Side-chain swaps in a nanobody against a YqcC family protein

The target is a YqcC family protein from Pseudomonadota.

Target sequence: MRHREEIILQITDAIEGELRRLELWELHTPAPEALLSEQPFCFDTLTFTQWLQWIFLVRVRKTITNGLPLPTRSDIHPLAEHVFADLDFDSAALLKSIKRFDRAISQSPDDTGSP

Starting nanobody, numbered sequentially along the chain: QVQLVESGGGLVQAGGSLRLSCAASGRTSSIYAMGWFRQAQGKEREFVATIRLSDDTTYYTNSVKGRFTISRDDATNTVYLQMNSLKPEDTAIYYCAASTNKSMLFVWDLDYYNYWGQGTQVTVSS

Folding the sequences together gives this model.
């Protein structure tokens, strides 16, 4: 496993940890059709923290464990900041972890930088 | 609506090469990415390669990197998969897929792909 992928997995663990600390981690999966939304972030069927748990973390971990291509850019933090702005909960560490993810994805890989 | 038609499948010996083609027709200006998935007997459909049409960025599953090359011809709305150094484990039905989702994050995720071809069989004998 590459060093960058190890860092990304550590970030996913931090995001999961924050969701659990904030009591946002759900025990029961949403209905299957809610997970199949064609809208960005499943905004019509899932809350943003549900999307993090049931879609985002699952897919990031699967990407790394199955040798699939990581995204080349990620801008999840601005959306999270907007969504959490009016919510009254301690989101600072969760937002920081999401920002770390965006940075890790958007930084040049540790390769030659070939297009 | 968009229609996708694959061609180029067939039987080849291990170590050989094949070139798959996928011609897109209809409302092709709405397509943001085109790619290839494959399904072996008794297995789920899996990601092979995708090309993003805005900038020609390419993505590959690790097992085909260095052996397969995805490319396109914008003049004919056709995407190609050049498959070299074929192995028996590459045997599968290969499907062309197209996405209109400009916000795709995980190019390997089937849910991003709106249009699918009929599939073309690739068989690699030892």
């Amino acid at each position: 496993m590459r060093h960058r992928e190890e860092i990304i997995l550590q970030i996913t663990d931090a995001i999961e940890g924050e969701l659990r600390r904030l009591e946002l981690w759900e025990l029961h999966t949403p209905a299957p059709e809610a997970l199949l939304s064609e809208q960005p972030f499943c905004f019509d069927t899932l809350t943003f923290t549900q999307w993090l748990q049931w879609i985002f973390l699952v897919r990031v971990r699967k990407t790394i464990t199955n040798g699939l291509p990581l995204p080349t850019r990620s801008d999840i933090h601005p959306l999270a900041e907007h969504v959490f702005a009016d919510l009254d909960f301690d989101s600072a560490a969760l937002l920081k972890s999401i920002k770390r993810f965006d940075r890790a994805i958007s930084q040049s890989p540790d390769d030659t930088g070939s297009p | 609506q968009v229609q996708l038609v694959e061609s180029g499948g067939g039987l080849v010996q291990a170590g050989g090469s094949l070139r798959l083609s996928c011609a897109a027709s209809g409302r092709t200006s709405s397509i943001y990415a085109m790619g290839w998935f494959r399904q072996a007997q008794g297995k789920e459909r899996e990601f092979v390669a995708t090309i993003r049409l805005s900038d020609d960025t390419t993505y590959y599953t690790n097992s085909v990197k260095g052996r397969f090359t995805i490319s396109r011809d914008d003049a004919t709305n056709t995407v190609y998969l050049q498959m070299n150094s074929l192995k028996p484990e590459d045997t599968a039905i290969y499907y062309c897929a197209a996405s209109t989702n400009k916000s795709m994050l995980f190019v390997w995720d089937l849910d991003y792909y709106n249009y699918w071809g009929q599939g073309t069989q690739v068989t690699v004998s030892s």

All structures and outcomes here are computed, so each verdict rests on a predicted interface and not on an experiment.

Variant 1. The swaps are Val107Asn + Asp111Thr, both in the nanobody's CDR3 loop. Val107 only grazes target Pro69, while Asp111 forms a salt bridge with target Arg59. The result is a large predicted loss, and the starting design remains the current lead. The calculation cannot place this variant reliably, so there are no new contacts to read. A polar residue at 107 may unsettle the loop, but that effect cannot be separated from the loss of charge at 111.

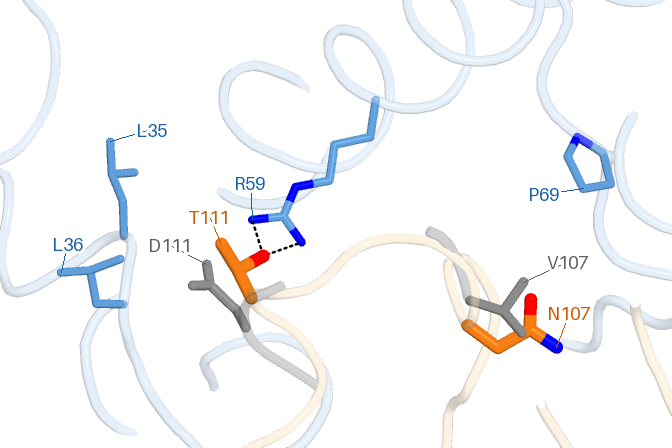
Val107Asn + Asp111Thr near target Leu36, Arg59 and Pro69, with old side chains in gray, new ones in orange and target residues in blue. Here and below, any dashes link polar atoms that lie close in one sampled model; some don't hold up in repeat predictions, and the text doesn't count them.

Variant 2. Asn101Arg replaces a CDR3 residue that lightly brushes target Glu38. The swap is predicted to be tolerated, with no real change, and is not kept. Arg101 lies against Glu38 and forms a salt bridge with it, while the bridge from binder Asp111 to target Arg59 disappears. One charge pair may simply offset the other.

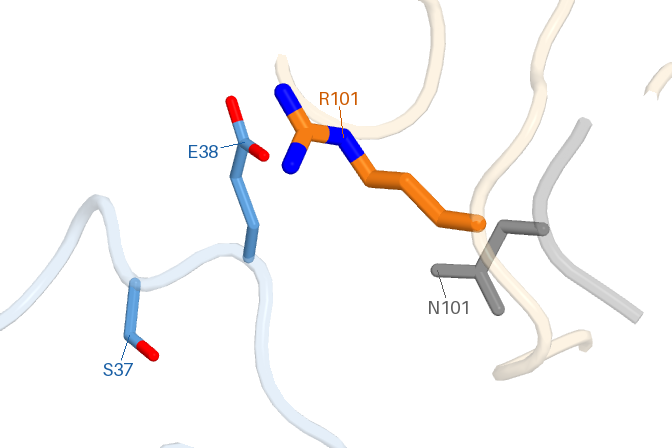
Asn101Arg beside target Ser37 and Glu38.

Variant 3. Leu105Met alters a CDR3 residue that rests on target Pro71. The calculation favors it, and it becomes the current lead. Met105 keeps Pro71 and also reaches target Phe56, Ile76 and Phe101. Its longer, unbranched side chain probably fits this hydrophobic cluster better than leucine does. The gain comes despite apparent costs: target Arg59 loses its packing with binder Asp109 and its salt bridge with Asp111, and binder Lys65 approaches the similarly charged target Arg2.

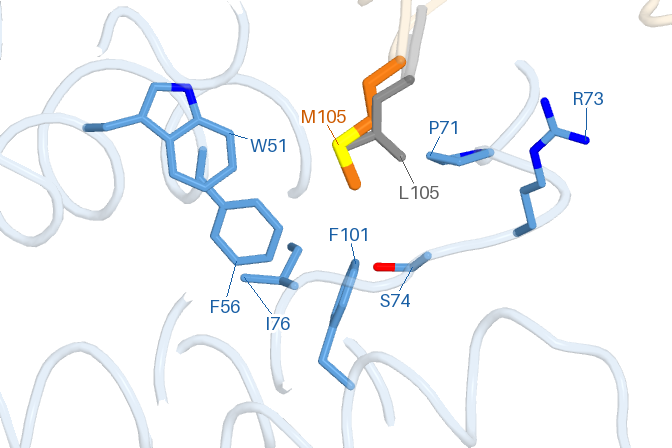
Leu105Met among target Trp51, Phe56, Pro71, Ile76 and Phe101.

Variant 4. Asn101Arg + Ser103Phe changes two CDR3 residues, the first just touching target Glu38 and the second lying against target Pro40. This is a predicted gain, and both swaps join Met105 in the current lead. Arg101 packs against Glu38, now without a salt bridge, and Phe103 covers target Pro40 and Phe41. The added nonpolar contact is a plausible cause, since Asn101Arg alone is neutral in the starting design. Ser103Phe is not tested alone, however, so the credit belongs to the pair.

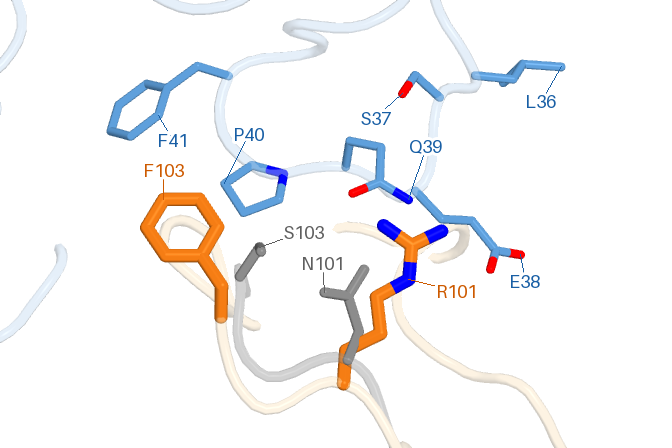
Asn101Arg + Ser103Phe along target Glu38, Pro40 and Phe41.

Variant 5. In Phe103Ser + Phe106Tyr, the first swap removes the ring on target Pro40 and Phe41. The second adds a hydroxyl to a CDR3 ring that contacts target Arg59, Val60 and Pro71. The pair is strongly disfavored by the calculation, and the current lead stands. No dependable model of the complex emerges. Lost packing at 103 and a polar group in largely nonpolar surroundings at 106 could both contribute.

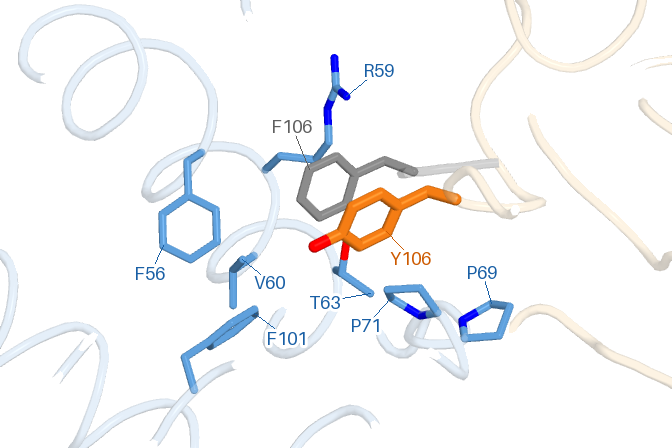
Phe106Tyr with target Phe56, Arg59, Val60 and Pro71.

Variant 6. Asp109Ile acts on a CDR3 residue that forms a salt bridge with target Arg59. It is predicted to be very damaging and is dropped. The nanobody's position on the target becomes uncertain. Because this is a single swap, the loss can be assigned to position 109. Isoleucine cannot pair with arginine's charge, which suggests that the salt bridge helps anchor the loop.

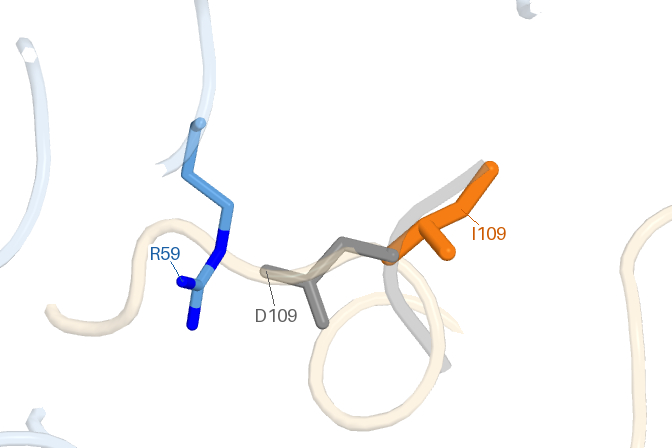
Asp109Ile beside target Arg59, with the variant overlaid on the earlier design's pose.

Variant 7. The swaps are Arg52Leu + Phe106Glu. Arg52, in CDR2, makes only glancing contact with target Thr72, whereas Phe106 sits against target Arg59, Val60 and Pro71. A large predicted loss follows, and neither swap is kept. The calculation finds no trustworthy arrangement of the two proteins. Although glutamate might seem a partner for Arg59, burying a charge beside valine and proline is probably costly. The share due to Arg52Leu is unknown.

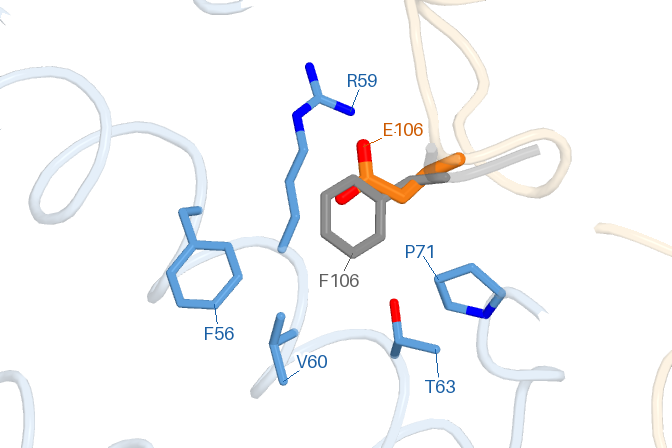
Phe106Glu with target Arg59, Val60 and Pro71.

Variant 8. Met105Leu + Asn114Asp restores the original leucine and adds an acid late in CDR3. In the current lead, Met105 touches target Trp51, Phe56, Pro71, Ile76 and Phe101, and Asn114 has no lasting target contact. The calculation disfavors this variant, so it is set aside. Leu105 retains only Trp51 and Pro71, and Asp114 lies near the negative charge of target Glu38. The reduced packing agrees with variant 3, though charge repulsion may add to the loss.

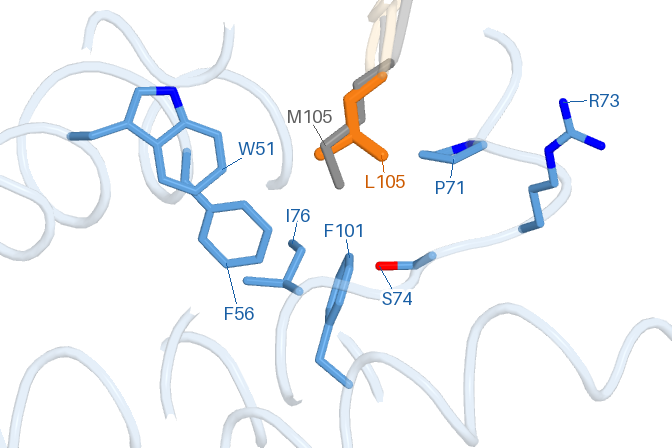
Met105Leu among target Trp51, Phe56, Pro71, Ile76 and Phe101.

Variant 9. Arg101Pro + Trp108Asp changes two CDR3 contacts. Arg101 leans on target Glu38, while Trp108 spreads across target Arg59, Lys62, Thr63, Leu68 and Pro69 and hydrogen bonds to Thr63. The predicted loss is large, and the current lead is unchanged. No binding geometry is predicted with confidence. Aspartate probably cannot replace the broad indole surface, even with basic target residues nearby, and proline may also distort the loop.

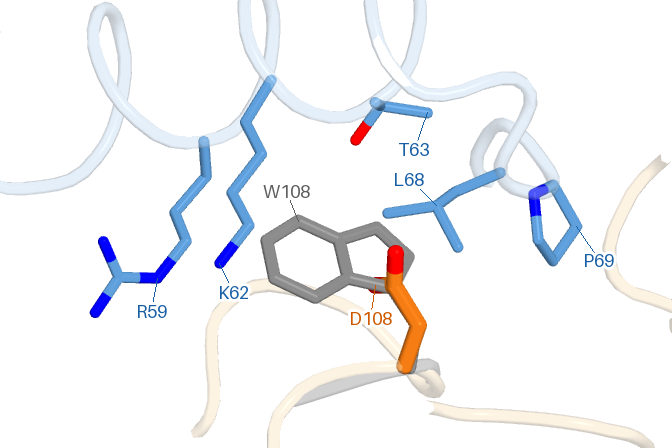
Trp108Asp overlaid on the earlier design's pose, with target Arg59, Lys62, Thr63 and Leu68.

Variant 10. Asp111Ser + Tyr112Leu alters neighbors in CDR3. At this stage Asp111 rests against target Leu36, and Tyr112 has no consistent partner on the target. The pair is predicted to be advantageous and is carried into the current lead. Neither new side chain makes steady target contact, although binder framework residue Thr61 gains a hydrogen bond to the backbone of target Gly67. Contacts at the swapped positions do not explain the gain, which may be indirect.

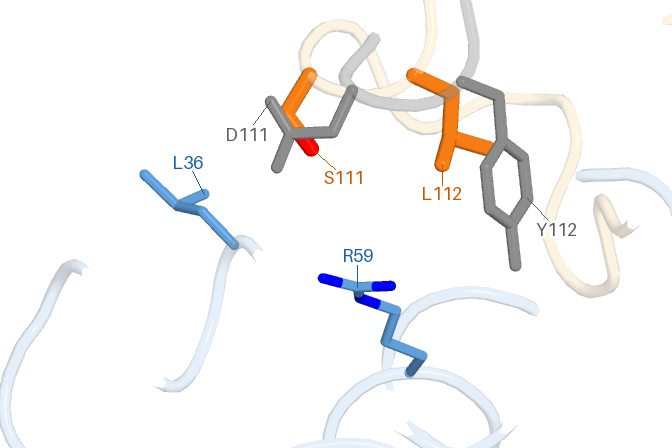
Asp111Ser + Tyr112Leu with target Leu36 and Arg59.

Variant 11. Phe103Leu + Trp108Arg replaces two aromatic residues. Phe103 lies on target Pro40, and Trp108 contacts target Arg59, Lys62, Thr63 and Leu68, with its hydrogen bond to Thr63. The calculation strongly disfavors the variant, which is discarded. Its placement is too uncertain for contacts to be assigned. Arginine at 108 would give up the indole and bring positive charge toward Arg59 and Lys62, a likely penalty, though the swap at 103 may matter too.

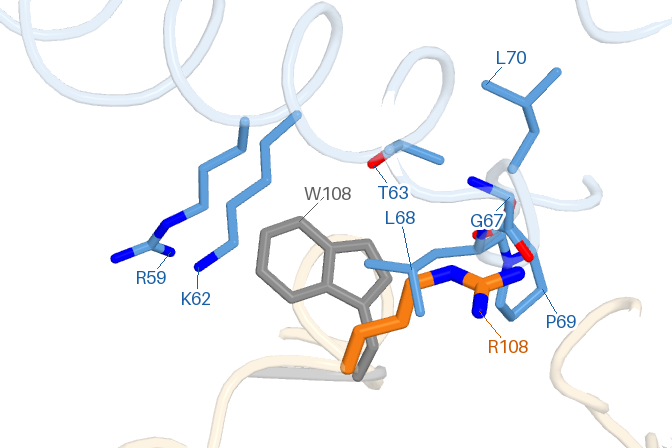
Trp108Arg overlaid on the earlier design's pose, with target Arg59, Lys62, Thr63 and Leu68.

Variant 12. Arg101Tyr + Trp108Ala exchanges the residue on target Glu38 and the tryptophan spanning target Arg59, Lys62, Thr63 and Leu68. The combination is predicted to be severely damaging, and the current lead holds. Again there is no reliable complex to inspect. Aspartate, arginine and alanine at 108 all accompany large losses, which points to the missing tryptophan as a shared cause, although each comes with a second swap.

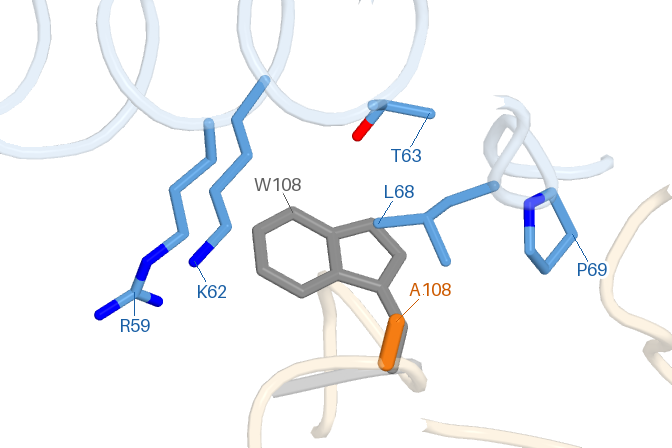
Trp108Ala overlaid on the earlier design's pose, with target Arg59, Lys62, Thr63 and Leu68.

Variant 13. The swaps are Arg101Lys + Phe106Tyr. Arg101 contacts target Glu38, and Phe106 contacts target Arg59, Val60 and Pro71. The outcome is a predicted loss, and neither swap is retained. Lys101 only skims Glu38, and Tyr106 keeps Arg59 and Pro71 but trades Val60 for target Thr63. Binder Tyr59 loses its hydrogen bond to target Thr72 and binder Phe103 leaves target Pro40, though binder Arg52 is no longer near the like charge of target Arg73. Both variants containing Tyr106 are disfavored, so the hydroxyl may shift how the loop sits, but neither isolates it.

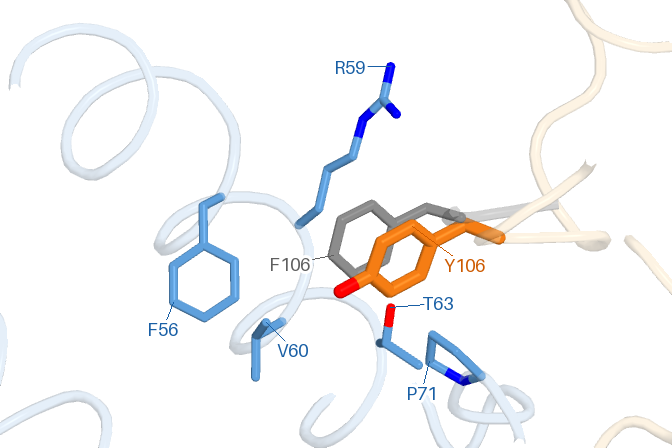
Phe106Tyr with target Arg59, Val60, Thr63 and Pro71.

Variant 14. Val107Gly removes a side chain that makes only faint contact with target Pro69. The calculation returns a large loss, so valine stays. Gly107 has no stable target contact, binder Tyr59 loses both its packing and its hydrogen bond with target Thr72, and binder Phe103 leaves target Pro40. Binder Asn62 does gain a hydrogen bond to the backbone of target Gly67. These scattered changes suggest that valine supports the shape of CDR3, a reading that also fits variant 1.

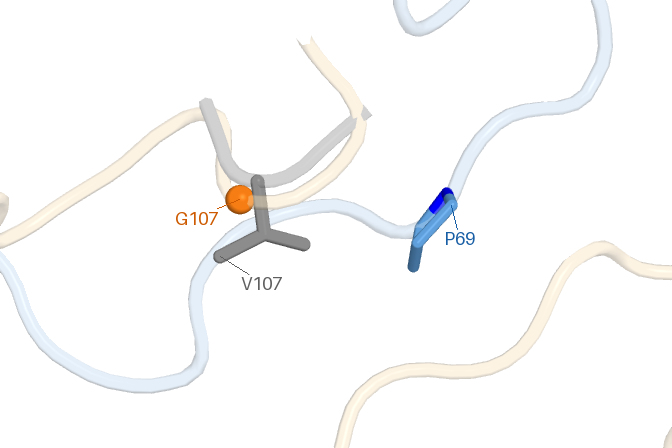
Val107Gly beside target Pro69.

Variant 15. Tyr59Ser shortens a CDR2 residue that lies against target Pro69 and Thr72 and hydrogen bonds to the latter. The prediction is essentially unchanged, and the current lead is retained. Ser59 still touches Pro69 but no longer reaches Thr72. The Thr72 contacts therefore seem dispensable, and their loss alone is unlikely to explain variants 13 and 14.

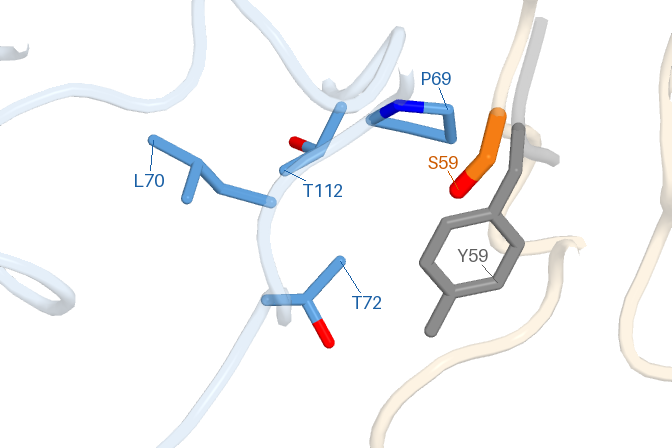
Tyr59Ser with target Pro69, Leu70 and Thr72.

The best design overall is variant 10, a large predicted gain over the start. It carries Asn101Arg + Ser103Phe + Leu105Met + Asp111Ser + Tyr112Leu.

Final sequence: QVQLVESGGGLVQAGGSLRLSCAASGRTSSIYAMGWFRQAQGKEREFVATIRLSDDTTYYTNSVKGRFTISRDDATNTVYLQMNSLKPEDTAIYYCAASTRKFMMFVWDLSLYNYWGQGTQVTVSS

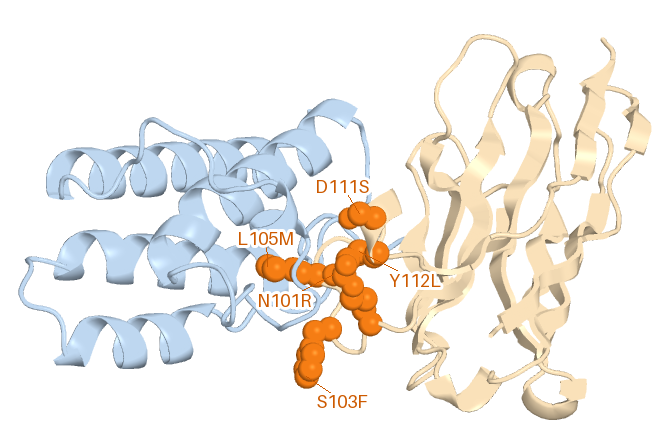
The whole final complex, with the target in pale blue, the binder in pale orange and side chains that differ from the start as orange spheres.

For this target, the predictions favor an interface carried by binder positions 105 to 109. They favor flexible, hydrophobic methionine at 105 to reach target Phe56, Ile76 and Phe101, and phenylalanine at 106 against target Val60 and Pro71. They also favor valine at 107, probably for loop shape, a broad tryptophan ring at 108 across target Arg59, Lys62, Thr63 and Leu68, and an acid at 109 to pair with target Arg59.

Around this core, binder Arg101 with Phe103 and Ser111 with Leu112 are favored as pairs, while binder position 59 tolerates a small side chain. The calculation argues most directly against glycine at 107 and against replacing the acid at 109 with a hydrophobic residue. On the less certain evidence of paired swaps, it also argues against polar or charged groups at 106 and against giving up the tryptophan at 108.